Target, nuclear transport factor 2 from Trypanosomatidae: MSFQEIGTGFIRQYYEFFSKNRTQLAGVYRPTSLMTWVGEQIQGGENIMARFANLSFDEALFKTEDIDCHPSLSGGVLVVVNGEVLLKGESHPLKFNDVFHLAQEGSQWYISNQIFRIVGGGGH

Starting antibody Fv, numbered sequentially along each chain: VH: QVQLVQSGAEVKKPGSSVKVSCKASGYTFSYYAISWVRQAPGQGLEWIGGIQSGNGKANYNAKFQGRVTITVDKSTTTAYMELSSLRSEDTAVYFCARKNPFLSDHGLDVWGQGTTVTVSS VL: DIQMTQSPSSLSASVGDRVTITCKASQSISGYLAWYQQKPGKAPKFLIYAASSLESGVPDRFSGSGSGTDFTLTISSLQPEDFATYFCQQNYTDYFTFGQGTKLEIK

Structure prediction before any mutation:
Amino acid sequence: MSFQEIGTGFIRQYYEFFSKNRTQLAGVYRPTSLMTWVGEQIQGGENIMARFANLSFDEALFKTEDIDCHPSLSGGVLVVVNGEVLLKGESHPLKFNDVFHLAQEGSQWYISNQIFRIVGGGGH
Amino acid sequence: QVQLVQSGAEVKKPGSSVKVSCKASGYTFSYYAISWVRQAPGQGLEWIGGIQSGNGKANYNAKFQGRVTITVDKSTTTAYMELSSLRSEDTAVYFCARKNPFLSDHGLDVWGQGTTVTVSS
Amino acid sequence: DIQMTQSPSSLSASVGDRVTITCKASQSISGYLAWYQQKPGKAPKFLIYAASSLESGVPDRFSGSGSGTDFTLTISSLQPEDFATYFCQQNYTDYFTFGQGTKLEIK
Repeated sequence: MSFQEIGTGFIRQYYEFFSKNRTQLAGVYRPTSLMTWVGEQIQGGENIMARFANLSFDEALFKTEDIDCHPSLSGGVLVVVNGEVLLKGESHPLKFNDVFHLAQEGSQWYISNQIFRIVGGGGH
Repeated sequence: QVQLVQSGAEVKKPGSSVKVSCKASGYTFSYYAISWVRQAPGQGLEWIGGIQSGNGKANYNAKFQGRVTITVDKSTTTAYMELSSLRSEDTAVYFCARKNPFLSDHGLDVWGQGTTVTVSS
Repeated sequence: DIQMTQSPSSLSASVGDRVTITCKASQSISGYLAWYQQKPGKAPKFLIYAASSLESGVPDRFSGSGSGTDFTLTISSLQPEDFATYFCQQNYTDYFTFGQGTKLEIK
């Protein structure tokens, strides 16, 4: 199905760039993009990229376990990712959930909404 | 190895149509877009249009005013560009090229070898 | 449409020279500019994305700079294989446009 192929194609590339060349992700966000990163709302691509630049996720290893995609009402794609991330210097991976709404602008896709959470971890 | 291989040269009469193929290999076809770009003899590059291989949605340069149709066949990982009502000024080399549809600040990263289309009486 | 204008249209240079090619957009395209190299009878080769980022496998003698409307491609020490035509391209809009090209010839 086309929405599954769009969502999966996006996700396969997203985490690779996040880990290896995070600055390339500037192109997937817009000024209207809204992200919640572990409970904090961040409005706009510039602010999102500034937050990514300050993360201690350098050389993080992402492993996607599930990638679920649905069409959205406005012709976009909802994507729900479950997986694990191993942070540099850590011995145990963290489980995560990452939710995307992909919107289309001409021939380009961008993230209109994203919610990233660590799953099953206690509060720190 | 990522590769785009195009169909062979065509000689056409004015008023006819041409359909050029672009066979993709070495990557997941449905995750990328394909653009078509032409180059008339001694001239620069002109974007014709593109298509999202995953959903088959195409967009076009308005200059071609409904004369162009871009399609994909996912089962053969092949893109097609059909240009109708050919004129002598359509004589050019036609390229297909790959575009990452998610990285808006990236260009056309892999190109086919080109297909020469000659339109003459 | 966003018009892309390259300067110069052609230039002659010797091996070892530093070469600069400019590209001007008719309106701001932020940093959404790509550069391509094309040799006679060949397809264009992708060099630079996002105005200044080198594609994998591109020699570091190539560099790009600029934002907004004014962009440059620089070759710091020209090699024999660098004699080609160079194109800029905006990908700020969905409707891609190219500069007219700059032919770099051996002196």

All structures and outcomes here are computed predictions, not measurements.

## Design 1

Problem: Heavy Ser104, in CDR-H3, hydrogen-bonds to the target's Arg30, Gln108 and Gly27 backbone. What does heavy Ser104Lys do?

Solution: It is predicted to be very helpful and gives us the working design. Lysine lies against target Arg30 and Gln108, bonds to Gln108 through its backbone, and forms a salt bridge with Glu105. That pairing probably outweighs the nearby positive charge of Arg30.

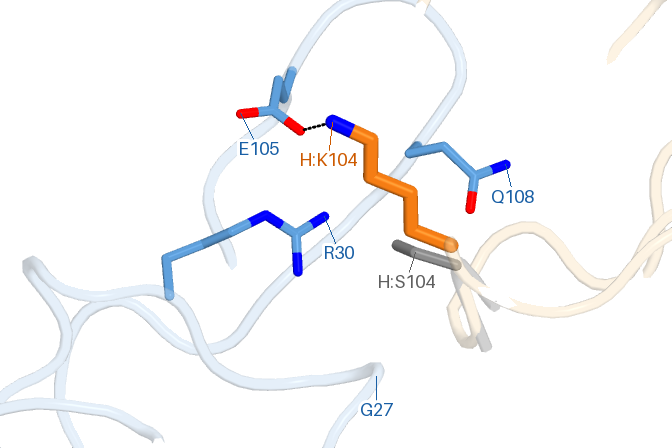
Heavy Ser104Lys, with the old side chain gray, the new one orange, and target Gly27, Arg30, Glu105 and Gln108 blue. Only one of the repeated predictions is pictured each time, with dashes for its possible hydrogen bonds; only those that persist from model to model count as bonds in the text.

## Design 2

Problem: Heavy Gly54 in CDR-H2 grazes target Ser2 and Glu5, while CDR-H3's Lys99 and Asn100 hydrogen-bond to target Gln108 and Gln13, respectively. How does heavy Gly54His + Lys99Thr + Asn100Leu fare?

Solution: The combination is predicted to be very harmful and is dropped. No reliable pose emerges. Leucine cannot replace asparagine's side-chain hydrogen bond, but any of the three mutations could be responsible.

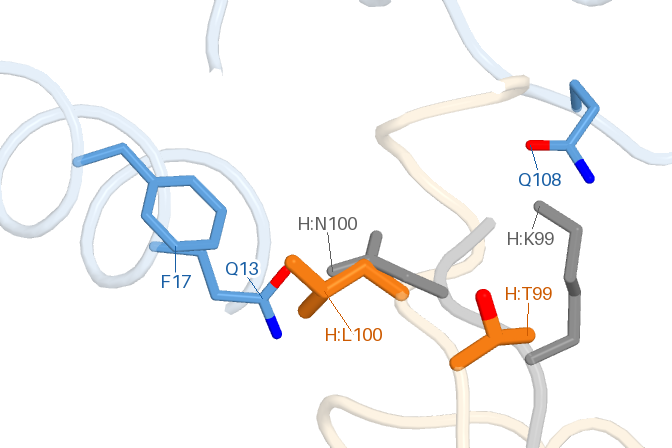
Heavy Asn100Leu and Lys99Thr, with target Gln13, Phe17 and Gln108.

## Design 3

Problem: Heavy Tyr32 in CDR-H1 brushes target Gln13, heavy Gln52 in CDR-H2 contacts target Ile6 and hydrogen-bonds to Trp109, and heavy Lys99 bonds to target Gln108. What about heavy Tyr32Trp + Gln52Val + Lys99His?

Solution: This set is predicted to be harmful, so the working design stays. Tryptophan finds no steady partner, valine rests on target Ser107 and Trp109, and histidine bonds to Ser107 and Gln108. Light Asp94 loses its hold on target Ser107, which may outweigh the gains here and elsewhere.

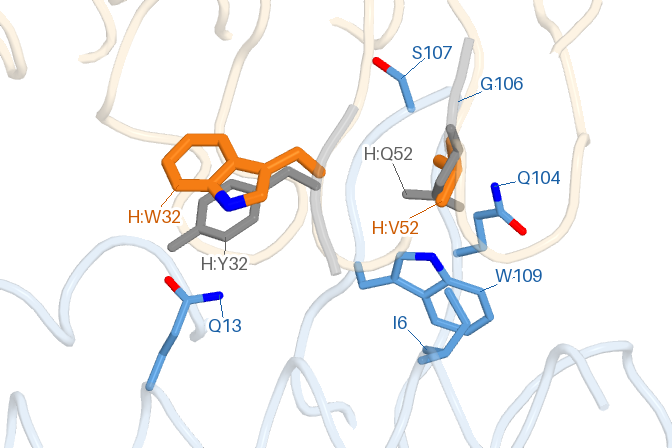
Heavy Gln52Val and Tyr32Trp, with target Ile6, Gln13, Ser107 and Trp109.

## Design 4

Problem: Heavy Tyr31 lies against the target helix at Thr8, Gly9 and Arg12. Heavy Asn55 skims target Ser2 and Trp109, and heavy Leu103 meets target Phe17. What follows from heavy Tyr31Trp + Asn55Asp + Leu103Ile?

Solution: These mutations are predicted to be very harmful together and are left behind. Without a dependable pose, contacts cannot explain why.

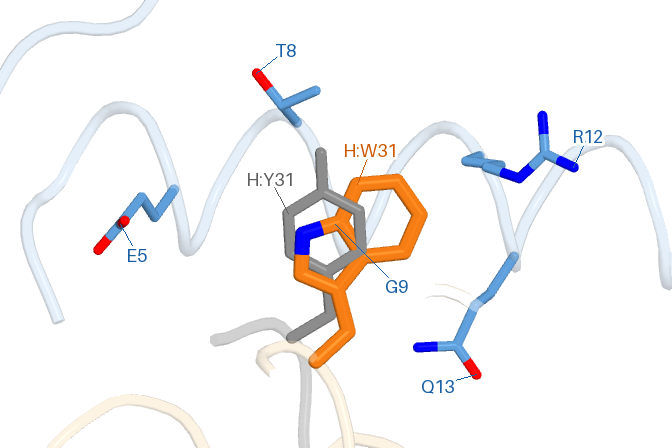
Heavy Tyr31Trp, with target Thr8, Gly9 and Arg12.

## Design 5

Problem: Heavy Gln52 touches target Ile6 and hydrogen-bonds to Trp109. How does heavy Gln52Asp do on its own?

Solution: Aspartate is predicted to be harmful, and glutamine stays. The bond to Trp109 survives, but the Ile6 contact disappears. A shorter, charged side chain probably suits this hydrophobic neighbourhood less well.

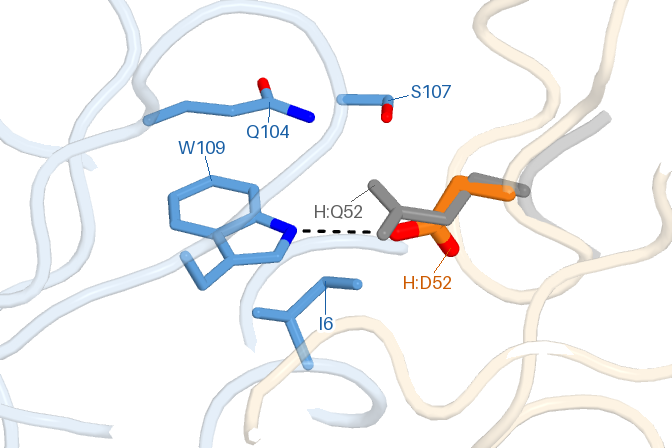
Heavy Gln52Asp, with target Ile6, Gln104, Ser107 and Trp109.

## Design 6

Problem: Heavy Tyr31 covers target Thr8, Gly9 and Arg12, and heavy Gly54 hardly reaches target Ser2 and Glu5. Heavy Phe102 in CDR-H3 sits among target Ile6, Gly9, Phe10 and Trp109. What would you expect from heavy Tyr31Ser + Gly54Tyr + Phe102Tyr?

Solution: The trio is predicted to be helpful and joins the working design. Heavy Ser31 hydrogen-bonds to target Arg12. Heavy Tyr54 spreads over target Ser2, Glu5 and Ile6 and bonds to Trp109. Heavy Tyr102 keeps a ring in place and bonds to the target backbone at Ile6 and Phe10. Both tyrosines plausibly contribute, though neither is tested alone.

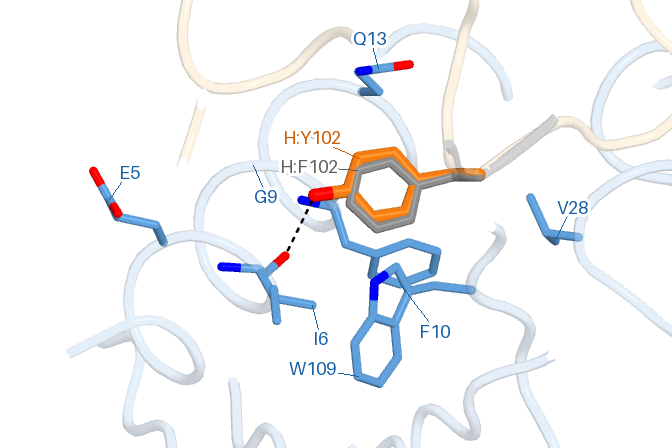
Heavy Phe102Tyr, with target Ile6, Gly9, Phe10, Gln13 and Trp109.

## Design 7

Problem: Heavy Ser31 now bonds to target Arg12, heavy Lys99 only grazes target Gln108, and heavy Lys104 pairs with target Glu105. Where does heavy Ser31Gln + Lys99Gln + Lys104His lead?

Solution: It is predicted to be very harmful and is set aside. The antibody cannot be placed with confidence. Histidine is mostly uncharged at neutral pH, so losing the salt bridge is one possible cause.

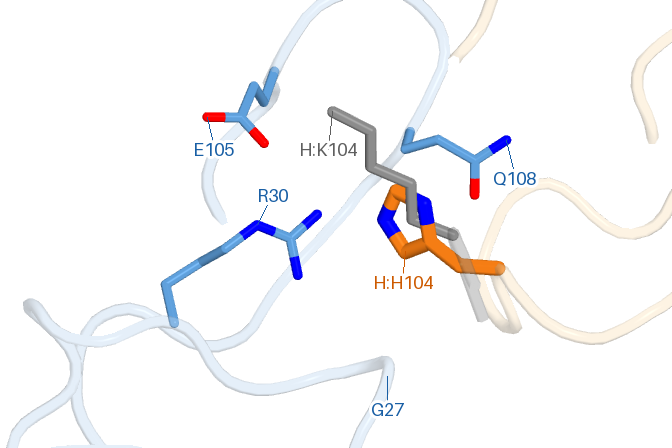
Heavy Lys104His, with target Gly27, Arg30, Glu105 and Gln108.

## Design 8

Problem: Heavy Ser31 hydrogen-bonds to target Arg12. What happens when heavy Ser31Gly removes its side chain?

Solution: The mutation is predicted to be harmless but brings no gain, so serine stays. Glycine's backbone bonds to target Gln13 instead, suggesting that serine's contact is replaceable.

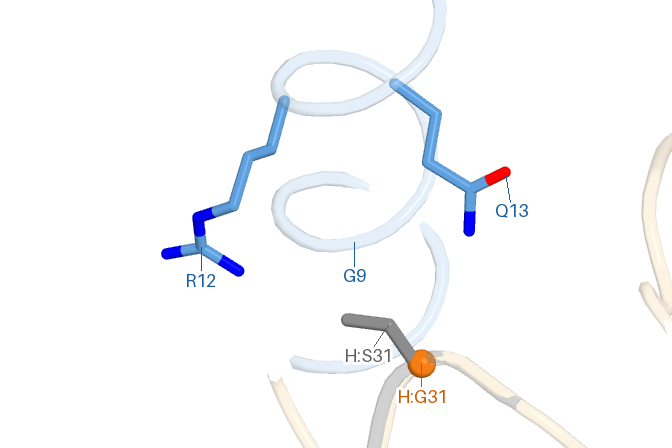
Heavy Ser31Gly, with target Gly9, Arg12 and Gln13.

## Design 9

Problem: Heavy Tyr102 bonds to the target backbone at Ile6 and Phe10 and nestles against Gly9, Phe10, Gln13 and Trp109. How does heavy Tyr102Thr compare?

Solution: Threonine is predicted to be very harmful and is not kept. No trustworthy pose results. Although threonine has a hydroxyl, it is probably too short to fill the ring's space or reach the same backbone atoms.

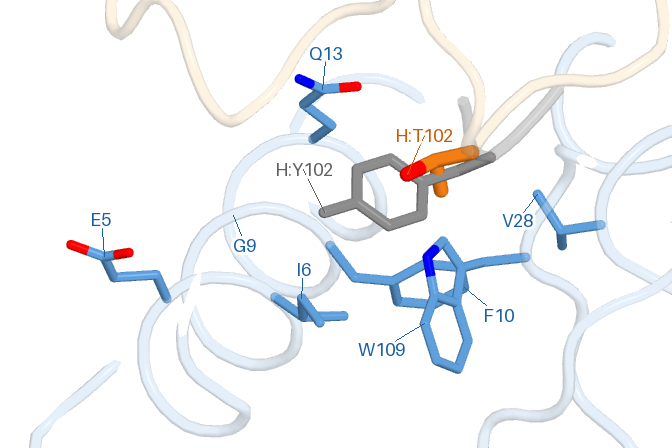
Heavy Tyr102Thr, with target Ile6, Gly9, Phe10, Gln13 and Trp109.

## Design 10

Problem: Heavy Pro101, in CDR-H3, shares a backbone-to-backbone hydrogen bond with Trp109 on a target strand. What does heavy Pro101Ile do?

Solution: This mutation is predicted to be helpful and enters the working design. Isoleucine preserves the bond and adds packing against Trp109, a likely source of the gain. Elsewhere, heavy Gln52 meets target Ser107 and heavy Tyr54 bonds to target Gln104, while CDR-H1 gives up some contacts with target Arg12 and Gln13.

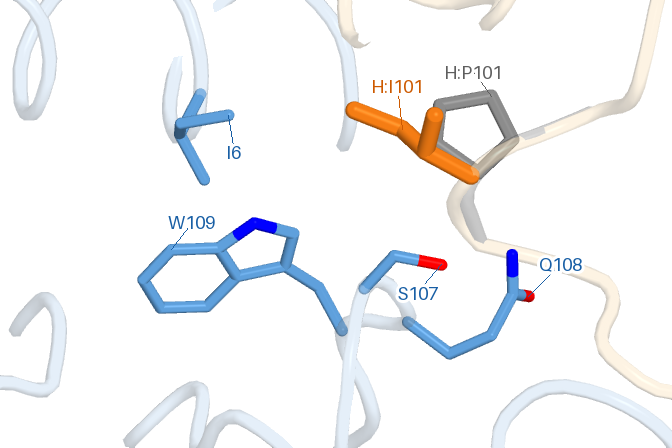
Heavy Pro101Ile, with target Ile6, Ser107, Gln108 and Trp109.

## Design 11

Problem: Heavy Thr28 in CDR-H1 hydrogen-bonds to target Arg12, heavy Lys104 pairs with target Glu105, and light Tyr32 in CDR-L1 brushes target Arg30. What about heavy Thr28Trp + heavy Lys104Asp + light Tyr32Asp?

Solution: Together they are predicted to be very harmful, and none is kept. The pose is uncertain. Aspartate at heavy 104 could repel Glu105, though the other mutations may also matter.

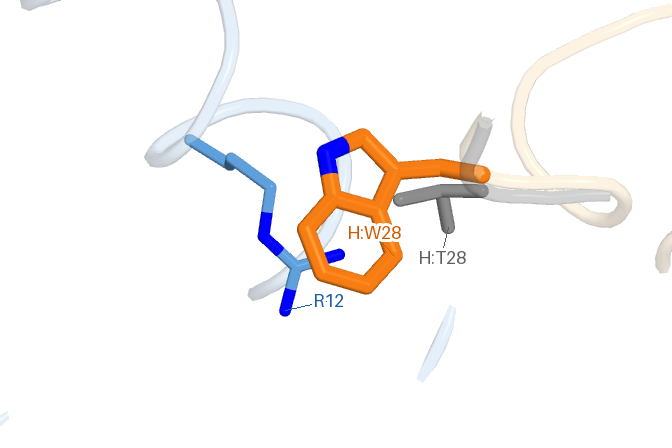
Heavy Thr28Trp laid onto the earlier design's pose, with target Arg12.

## Design 12

Problem: Heavy Gln52 rests on target Ser107, heavy Tyr102 bonds to the target backbone at Ile6 and Phe10, and light Gly31 in CDR-L1 has no steady contact. How does heavy Gln52Leu + heavy Tyr102Phe + light Gly31Tyr fare?

Solution: The set is predicted to be harmless, about level with the working design, which stays unchanged. Leucine still meets Ser107, and light Tyr31 finds no lasting partner. Phenylalanine loses the hydrogen bonds but retains the packing, suggesting that the ring matters more than the hydroxyl, unless the other mutations compensate.

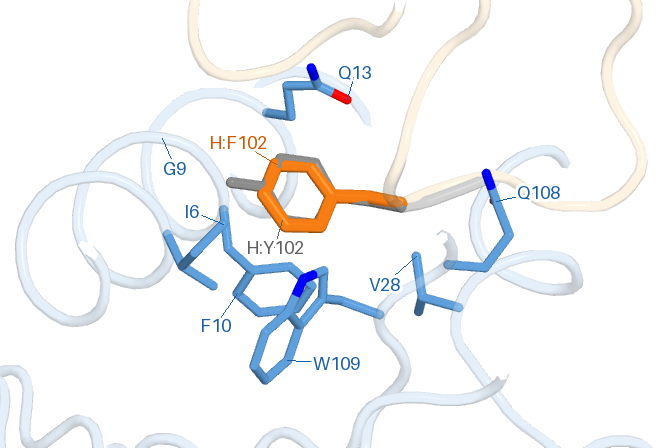
Heavy Tyr102Phe, with target Ile6, Gly9, Phe10, Gln13 and Trp109.

## Design 13

Problem: Heavy Tyr102 combines its hydrogen bonds with packing against target Ile6, Gly9, Phe10, Gln13 and Trp109. What follows from heavy Tyr102Asn?

Solution: Asparagine is predicted to be very harmful, so tyrosine remains. The pose shifts, and the new residue touches only target Phe10. As with threonine, a small polar group seems unable to replace the ring.

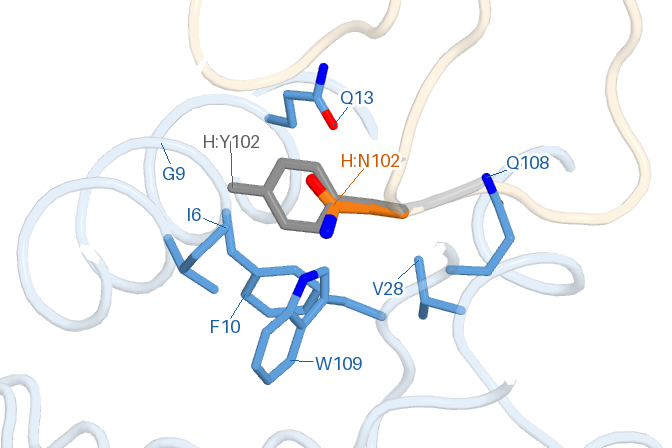
Heavy Tyr102Asn, with target Ile6, Gly9, Phe10, Gln13 and Trp109.

## Design 14

Problem: Heavy Lys99 grazes target Gln108, heavy Ile101 holds target Trp109, and heavy Lys104 engages target Arg30, Glu105 and Gln108. What would you expect from heavy Lys99Leu + Ile101Met + Lys104Gln?

Solution: This combination is predicted to be very harmful and is dropped. In a shifted pose, leucine has no steady contact, methionine just reaches target Met1, and glutamine rests on Gln108. Losing both the salt bridge and heavy 101's hold on Trp109 probably contributes.

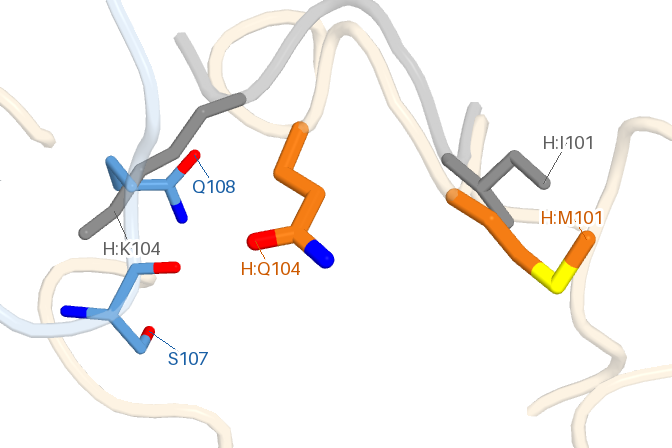
Heavy Lys104Gln and Ile101Met, with the old binder laid onto the new pose beside target Ser107 and Gln108.

## What this target wants

The best design overall is Design 10, carrying heavy Tyr31Ser + Gly54Tyr + Pro101Ile + Phe102Tyr + Ser104Lys. Relative to the start, these mutations together are predicted to be very helpful, and the interface is modelled with confidence.

Final sequence: VH: QVQLVQSGAEVKKPGSSVKVSCKASGYTFSSYAISWVRQAPGQGLEWIGGIQSYNGKANYNAKFQGRVTITVDKSTTTAYMELSSLRSEDTAVYFCARKNIYLKDHGLDVWGQGTTVTVSS VL: DIQMTQSPSSLSASVGDRVTITCKASQSISGYLAWYQQKPGKAPKFLIYAASSLESGVPDRFSGSGSGTDFTLTISSLQPEDFATYFCQQNYTDYFTFGQGTKLEIK

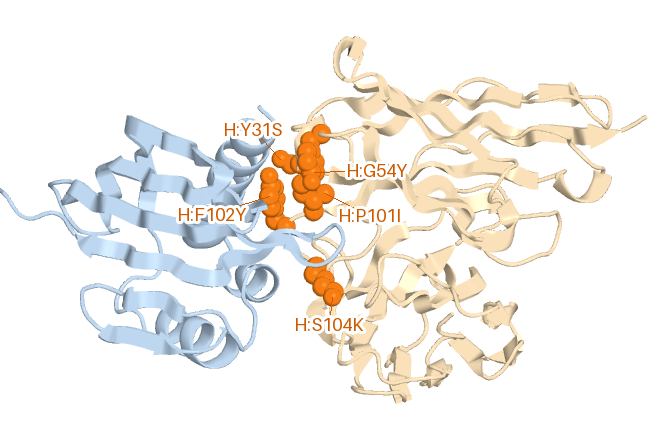
The final complex, with the target pale blue, the binder pale orange and side chains that differ from the start as orange spheres.

The predictions favor an interface centred on CDR-H3: hydrophobic isoleucine at heavy 101 against target Trp109, an aromatic ring at heavy 102 between that tryptophan and the helix bearing Ile6 and Phe10, and a long, positive side chain at heavy 104 reaching target Glu105. Heavy Asn100 bonds to target Gln13 and heavy Leu103 covers target Phe17, though neither is tested alone.

Around this core, the favored design places heavy Tyr54 over target Ser2 and Ile6, pairs heavy framework Lys74 with target Glu5, and bonds light Asp94 to target Ser107. Heavy 31 accepts serine or glycine.

The predictions disfavor small polar residues at heavy 102 and aspartate at heavy 52. Every replacement of heavy Lys99 or Lys104 also fares worse, but always alongside other mutations, so their individual costs remain uncertain.